Scientist: A helix glutamate stands out at this site, ringed by antibody side chains. It belongs to our target, an XRE family transcriptional regulator from Verrucomicrobiales.

The target sequence is: MATRSLSKSFGGVVRAHRTKQNLTQEQVAERAGIHPTYVGMVERGERNCSLDIAAEIATALEVPLSQLVEEAEVSQRKKAIPVNRKGRQL

The starting antibody Fv is: VH: QVQLQESGPGLVKPSETLSLTCTVSGGSLSSYISTWIRQPPGKGLEWIGYITPRRRTHYNPSLKSRVTISVDTSKSQFSLKLSSVTAADTAVYYCATIGYDYVRDGYGMDVWGHGTTVTVSS VL: DIQMTQSPSSVSASVGDRVTITCRASQGIFNILAWYQQKPGKAPKLLIYAASTLQSGVPSRFSGSGSGTDFTLTISSLQPEDFATYYCQQSLVTPYTFGQGTKVEIK

Predicted complex (target, then binder):
Amino acid sequence: MATRSLSKSFGGVVRAHRTKQNLTQEQVAERAGIHPTYVGMVERGERNCSLDIAAEIATALEVPLSQLVEEAEVSQRKKAIPVNRKGRQL
Amino acid sequence: QVQLQESGPGLVKPSETLSLTCTVSGGSLSSYISTWIRQPPGKGLEWIGYITPRRRTHYNPSLKSRVTISVDTSKSQFSLKLSSVTAADTAVYYCATIGYDYVRDGYGMDVWGHGTTVTVSS
Amino acid sequence: DIQMTQSPSSVSASVGDRVTITCRASQGIFNILAWYQQKPGKAPKLLIYAASTLQSGVPSRFSGSGSGTDFTLTISSLQPEDFATYYCQQSLVTPYTFGQGTKVEIK
Repeated sequence: MATRSLSKSFGGVVRAHRTKQNLTQEQVAERAGIHPTYVGMVERGERNCSLDIAAEIATALEVPLSQLVEEAEVSQRKKAIPVNRKGRQL
Repeated sequence: QVQLQESGPGLVKPSETLSLTCTVSGGSLSSYISTWIRQPPGKGLEWIGYITPRRRTHYNPSLKSRVTISVDTSKSQFSLKLSSVTAADTAVYYCATIGYDYVRDGYGMDVWGHGTTVTVSS
Repeated sequence: DIQMTQSPSSVSASVGDRVTITCRASQGIFNILAWYQQKPGKAPKLLIYAASTLQSGVPSRFSGSGSGTDFTLTISSLQPEDFATYYCQQSLVTPYTFGQGTKVEIK
């Protein structure tokens, strides 16, 4: 099976926690001490963030980084796309 | 038009607390990220930290345990306290603002105070 | 922390020369970089933000380019008032960090 990239799954998890807390991307950025553009790119999976940036985002969301990563890996499995025997995405 | 002016003692004894105030005129503190920067004699610029309109603070890790930045909106002022100073803290100290109410790619410090020299000496 | 490295440390140039200053970030910072000019005894002045956007009131002979890790400030035709020290600065993540400065001197 081909899996969704971990970066996209992580971004989706970050967005889900942020929206559940009624926070804007700017508010998360402010808490994390990073530029708002970076938060948006992480959420959309447009940027592989460093572990240090991921940790700052986790702190800003008040969620352990380990939990965000676990949720991202679980989400990655649930959204796995079937592939044929040659590894091609169907 | 926003203008900034630093004020405070120019001479501070070792182990004491450096305390500076930045007075903001021509604008509201709610529109800006309020920033402190310093420059030792003949050296480059060092970011100290900032405080946001929502009172979130971020400090340079090299100074973090010694730095406090705070805001007094009634006086249109923000301040810096740097505790336990040594000769290494001798510098020109600048306050500066980053526009908060504009969406910008890449934050720039667009308004600066004139700077105030602080000397740490016995 | 993101380290910013400028080169050269100094430039001797004549009025009318093209001057190029480079800045390298230790990590990708997109275009979230500013350039400042500082004259002796004065506060820094913002020239460029977002890597290439000229601050209001800055002469068009100044330009910035680059993204990611490599950035350039160019003065297309150096003027007498441009002799100063120039700093780059990233604002992607705190702590904000400056390059060590490039001094542009009259030859």

Colleague: That is target E30. Numbering is sequential along each chain, and antibody residues carry a VH or VL label. The structures and shifts in binding we discuss are all computed predictions, with none measured.

Scientist: What does VH R54S, in CDR-H2, do?

Colleague: Predicted affinity is far lower. The arginine lies against target E30 and forms a salt bridge with it, while the serine mutant cannot be placed reliably. Lost bulk, lost charge or both could be responsible. The starting design remains the incumbent, our best so far and the basis for each comparison.

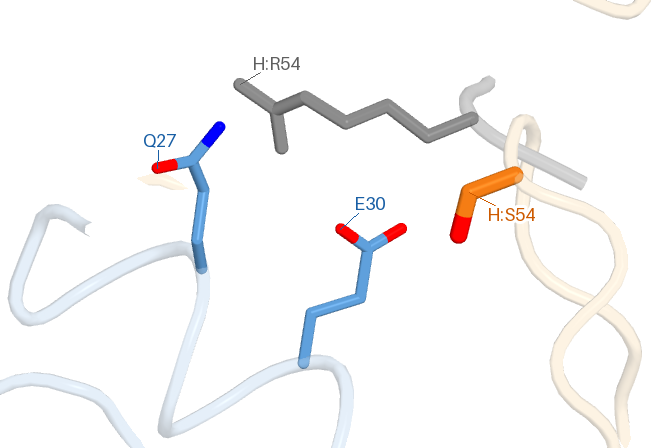
VH R54S is shown near target Q27 and E30, with the old side chain gray, the new one orange and target residues blue. Dashes in these pictures mark polar contacts in a single prediction; the text goes by what most predictions agree on, which may be fewer bonds.

Scientist: And VH R56Y, in the same loop?

Colleague: This mutant is predicted to bind better, and it becomes the incumbent. The arginine rests against target E30 and R31, putting its positive charge near that of R31. Tyrosine touches the same residues and hydrogen-bonds to R31, so it probably replaces a repulsion with an attraction.

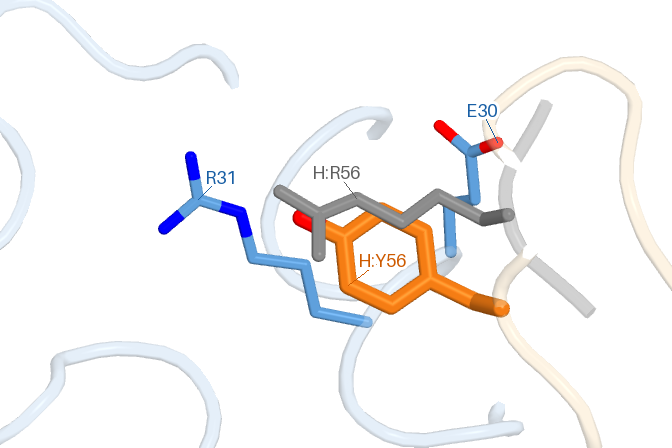
VH R56Y is shown with target E30 and R31.

Scientist: How does VL I32Y, in CDR-L1, fare?

Colleague: It is predicted to bind worse. Either side chain touches target H35, but the VH G106 backbone loses its hydrogen bond to that histidine, and VL V93 leaves target I53. Although VH Y100 gains a hydrogen bond to target E30, the larger ring may disturb the overall fit. Isoleucine stays.

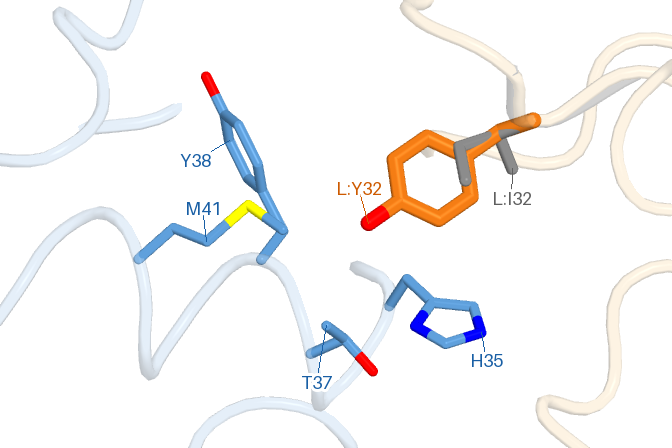
VL I32Y appears with target H35, T37, Y38 and M41, with the old binder laid onto the new pose.

Scientist: What about VH T52S, in CDR-H2?

Colleague: Predicted affinity is about the same. Both residues touch target E30 and hydrogen-bond to it, so the shared hydroxyl seems sufficient in this background. The incumbent keeps threonine.

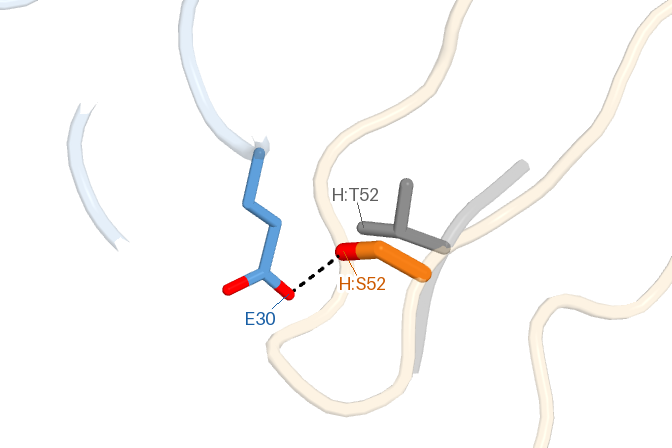
VH T52S is shown beside target E30.

Scientist: What happens with VH Y102R, in CDR-H3?

Colleague: Predicted affinity is higher, and this change joins VH R56Y in the incumbent. Neither residue makes lasting contact with the target. Nearby, VH Y100 now rests on target E30 and hydrogen-bonds to it, while VH G106 and VH Y107 lose their contacts with target H35. The benefit may be indirect, through a rearranged loop.

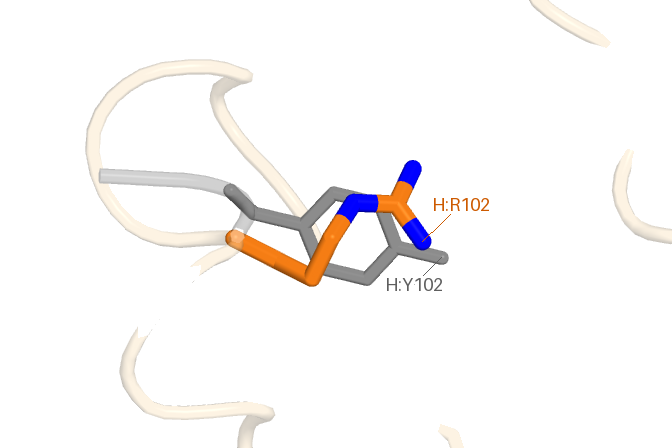
VH Y102R is shown with no target residue close enough to draw.

Scientist: And VH T52S on this new incumbent?

Colleague: Now it is predicted to bind worse, so threonine stays. Serine still touches and hydrogen-bonds to target E30, and VH R54 even adds a backbone hydrogen bond there. The contacts do not explain the drop, but they show why a change needs judging in its own background.

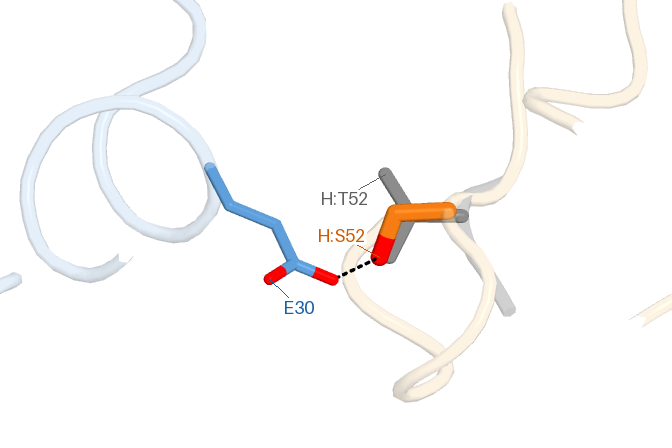
VH T52S is shown again with target E30.

Scientist: Staying in CDR-H2, what does VH Y56K do?

Colleague: Predicted affinity is much lower. Lysine still lies against target E30 and R31, but loses the hydrogen bond to R31 and plausibly brings back an unwelcome positive charge. Among other shifts, VH Y100 stops resting on target E30.

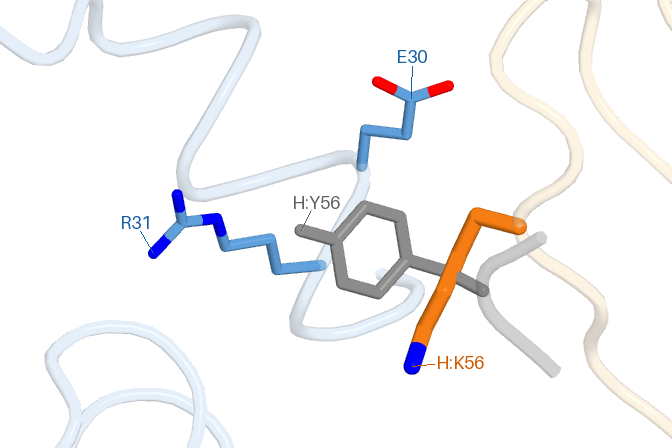
VH Y56K appears beside target E30 and R31.

Scientist: And the opposite charge, VH Y56D?

Colleague: That mutant is also predicted to bind far worse. Aspartate touches target R31 without the tyrosine's hydrogen bond, and puts negative charge near target E30. CDR-H3 contacts shift too. With opposite charges side by side on the target, either charge on the binder may meet a repelling neighbour.

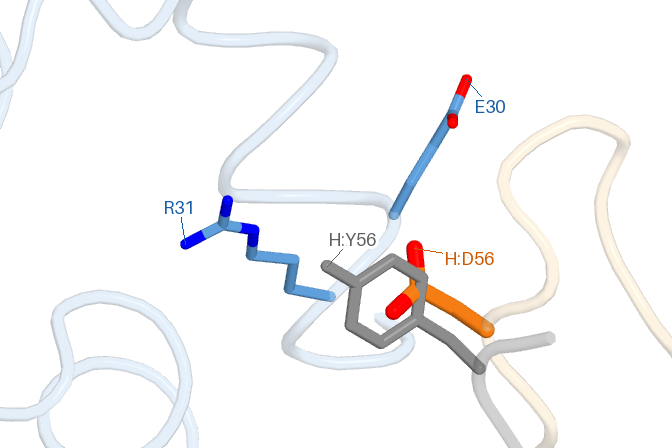
VH Y56D is drawn with target E30 and R31.

Scientist: What comes of VH T52R?

Colleague: Predicted affinity is lower. Arginine trades threonine's hydrogen bond for a salt bridge with target E30, while VH Y100 loses its packing against that glutamate. The long side chain may crowd the spot enough to outweigh the attraction.

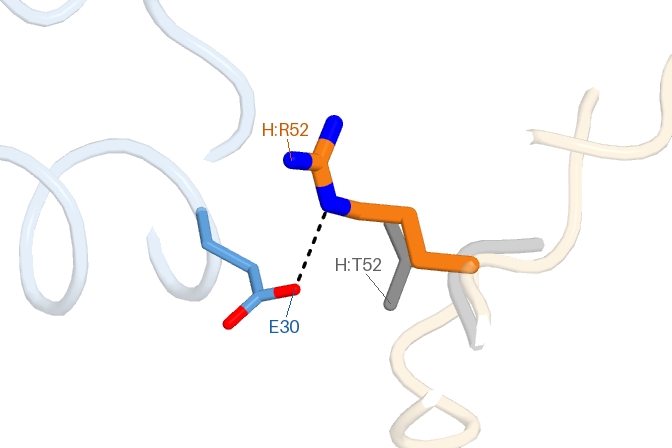
VH T52R is shown next to target E30.

Scientist: Back in CDR-L1, how about VL I32V?

Colleague: It is predicted to bind worse. Valine touches target H35 as isoleucine does, so the contacts offer no clear cause. The shorter side chain may fit less snugly.

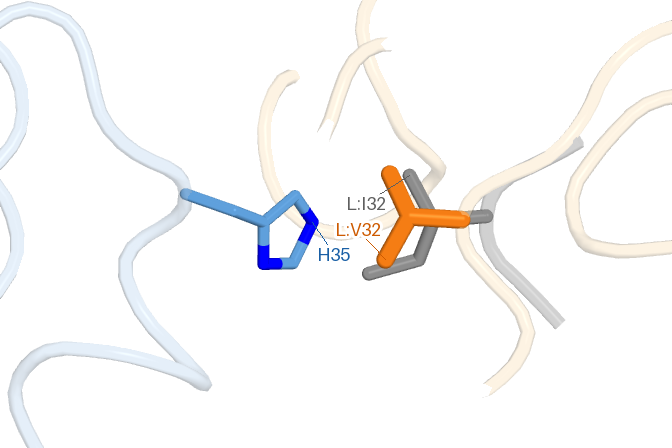
VL I32V is shown with target H35.

Scientist: What does VL V93D do in CDR-L3?

Colleague: Predicted affinity is far lower. In the incumbent, valine nestles against target I34 and Y38. Aspartate instead touches target I34 and I53, close to the negative E56. Placing a carboxylate among hydrophobic groups and beside a like charge is probably costly.

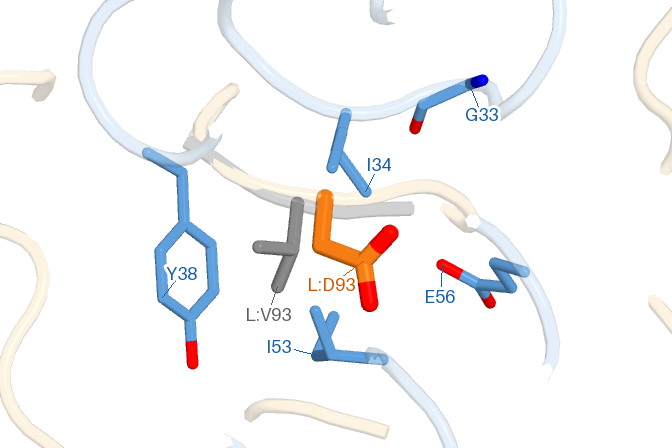
VL V93D appears among target G33, I34, Y38, I53 and E56.

Scientist: And VH R54Y, in CDR-H2?

Colleague: Predicted binding is essentially unchanged, and arginine stays. In this incumbent it lies against target E30 without the original salt bridge, and tyrosine does likewise. Taken with the serine mutant, this suggests bulk matters more than charge, though the backgrounds differ.

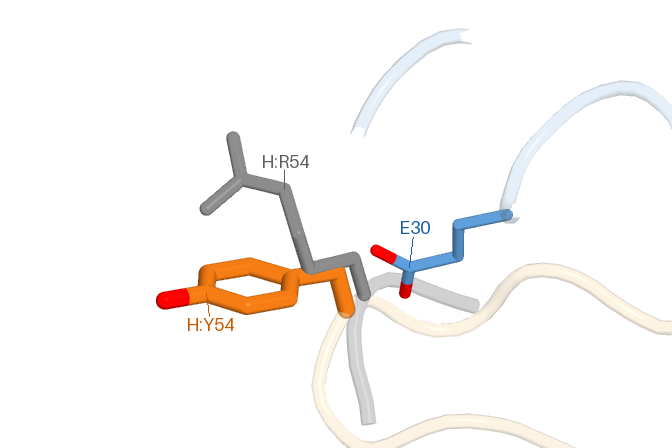
VH R54Y is drawn beside target E30.

Scientist: How does VL G28Q, in CDR-L1, turn out?

Colleague: It is predicted to bind worse. The glycine backbone hydrogen-bonds to target R47, whereas glutamine has no persistent target contact. Glycine may permit a backbone shape that glutamine disfavors. Gains elsewhere, including VH V103 against target P36, apparently do not compensate.

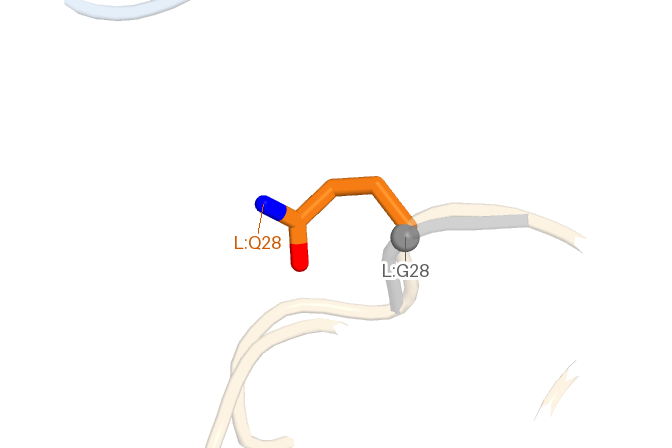
VL G28Q is shown with the old binder laid onto the new pose and no target residue near enough to draw.

Scientist: What about nearby VL F30Y?

Colleague: Predicted affinity holds about level. Both rings lie against target T37 and M41, and tyrosine adds a hydrogen bond to target R47. That bond may only repay the cost of taking the hydroxyl out of water. Phenylalanine stays.

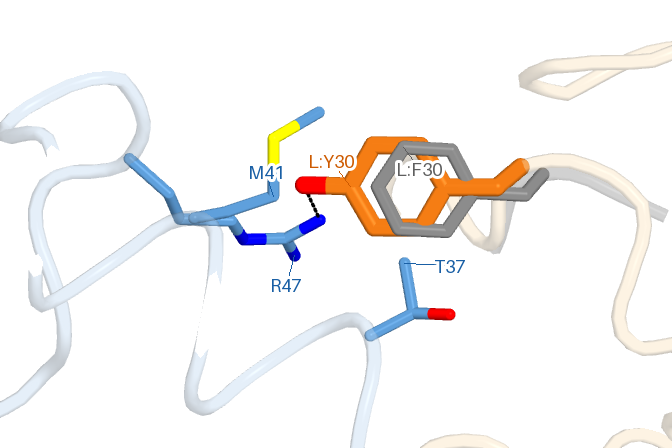
VL F30Y appears with target T37, M41 and R47.

Scientist: What happens with VH H58F, in CDR-H2?

Colleague: The mutant is predicted to bind far worse. Histidine hydrogen-bonds to the target backbone at E30, R31 and G33, and sits against A32 and G33. Phenylalanine lacks the ring nitrogens for such bonds, a likely cause, although its mutant has no dependable structure to inspect.

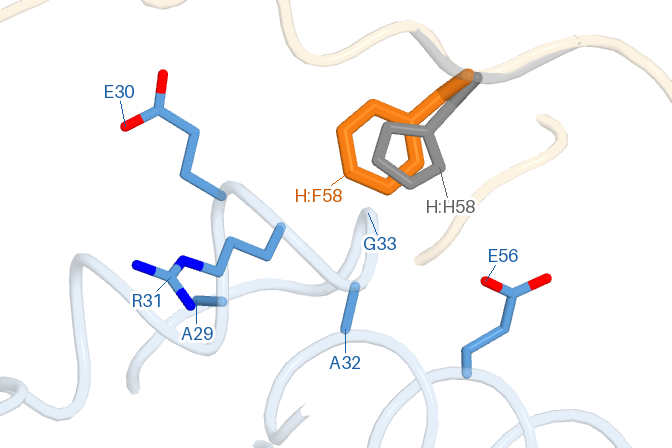
VH H58F is laid onto the earlier design's pose, with target A29 through G33 and E56.

Scientist: And VH Y56L?

Colleague: Predicted affinity is lower. Leucine keeps contact with target E30 and R31 but cannot supply the hydrogen bond. The loss is smaller than with lysine or aspartate, suggesting that neutral packing is useful and that tyrosine's ring and hydroxyl add to it.

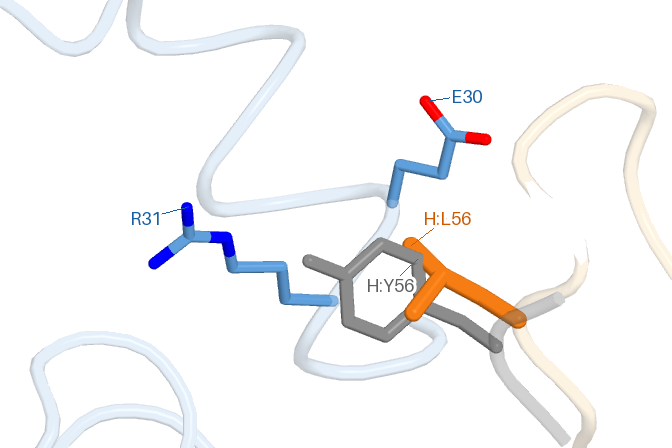
VH Y56L is shown beside target E30 and R31.

Scientist: What does VL I32P do?

Colleague: It is predicted to bind about as well as the incumbent, which keeps isoleucine. Proline preserves the contact with target H35, though VL F30 leaves target T37. Since the similarly small valine fares worse, size alone cannot explain this position.

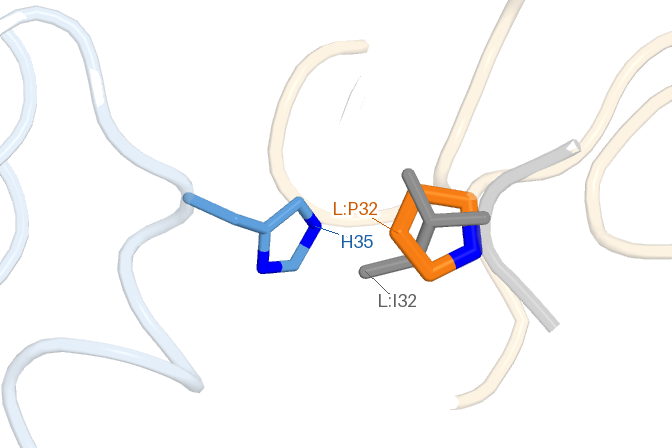
VL I32P is drawn with target H35.

Scientist: How about VH H58T?

Colleague: Predicted affinity is much lower, and the mutant's placement is too uncertain to describe. Threonine can hydrogen-bond, but is probably too short to reach the target backbone around E30, R31 and G33 as histidine does.

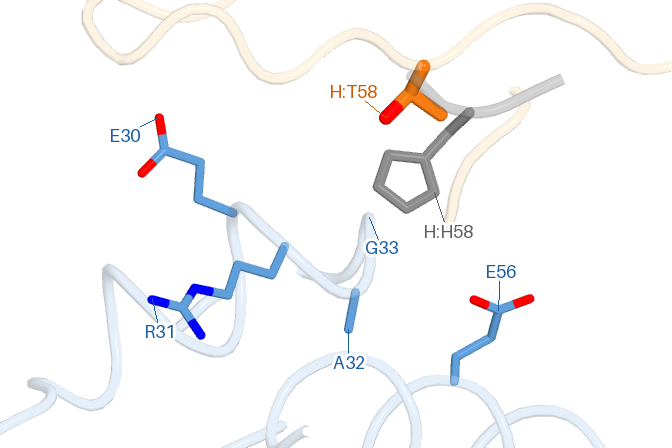
VH H58T appears with target E30, R31, A32, G33 and E56.

Scientist: Which design comes out best overall?

Colleague: The one carrying VH R56Y and VH Y102R. It is predicted to bind far better than the start, with moderate confidence in its modelled interface.

Its sequence is: VH: QVQLQESGPGLVKPSETLSLTCTVSGGSLSSYISTWIRQPPGKGLEWIGYITPRRYTHYNPSLKSRVTISVDTSKSQFSLKLSSVTAADTAVYYCATIGYDRVRDGYGMDVWGHGTTVTVSS VL: DIQMTQSPSSVSASVGDRVTITCRASQGIFNILAWYQQKPGKAPKLLIYAASTLQSGVPSRFSGSGSGTDFTLTISSLQPEDFATYYCQQSLVTPYTFGQGTKVEIK

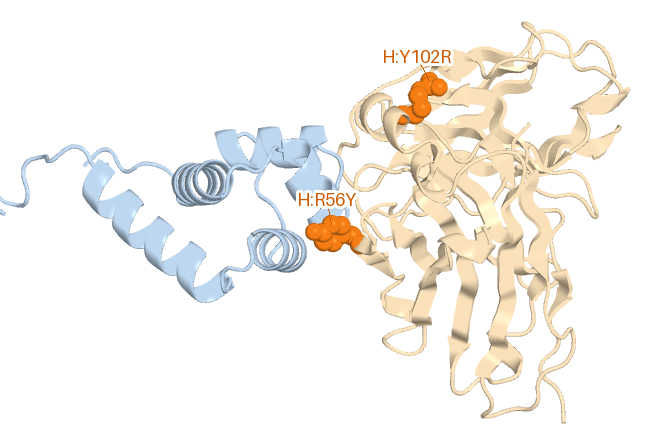
The whole final complex shows the target in pale blue and the binder in pale orange, with the VH R56Y and VH Y102R side chains as orange spheres.

Scientist: So what does this target want from a binder?

Colleague: Around target E30 to G33, the predictions favor a compact threonine at VH 52, a large side chain at VH 54, a neutral, hydrogen-bonding tyrosine at VH 56, and histidine at VH 58 to reach the backbone. In CDR-H3 they favor arginine at VH 102, apparently indirectly. In that loop, VH Y100 engages target E30, VH R104 forms a salt bridge with target E26, and the VH V103 and VH R104 backbones bond to target H35, though no mutant tests those positions.

On the other chain, they favor glycine at VL 28 for target R47, an aromatic ring at VL 30 against target T37 and M41, isoleucine or proline at VL 32, and nonpolar valine at VL 93. VL L92 and VL T94, also untested, add backbone bonds to target H35 and G33.

The predictions argue against either charge at VH 56, an acid at VL 93, serine or arginine at VH 52, serine at VH 54, tyrosine or valine at VL 32, and replacements that sacrifice the hydrogen bonds of VH H58 or VL G28.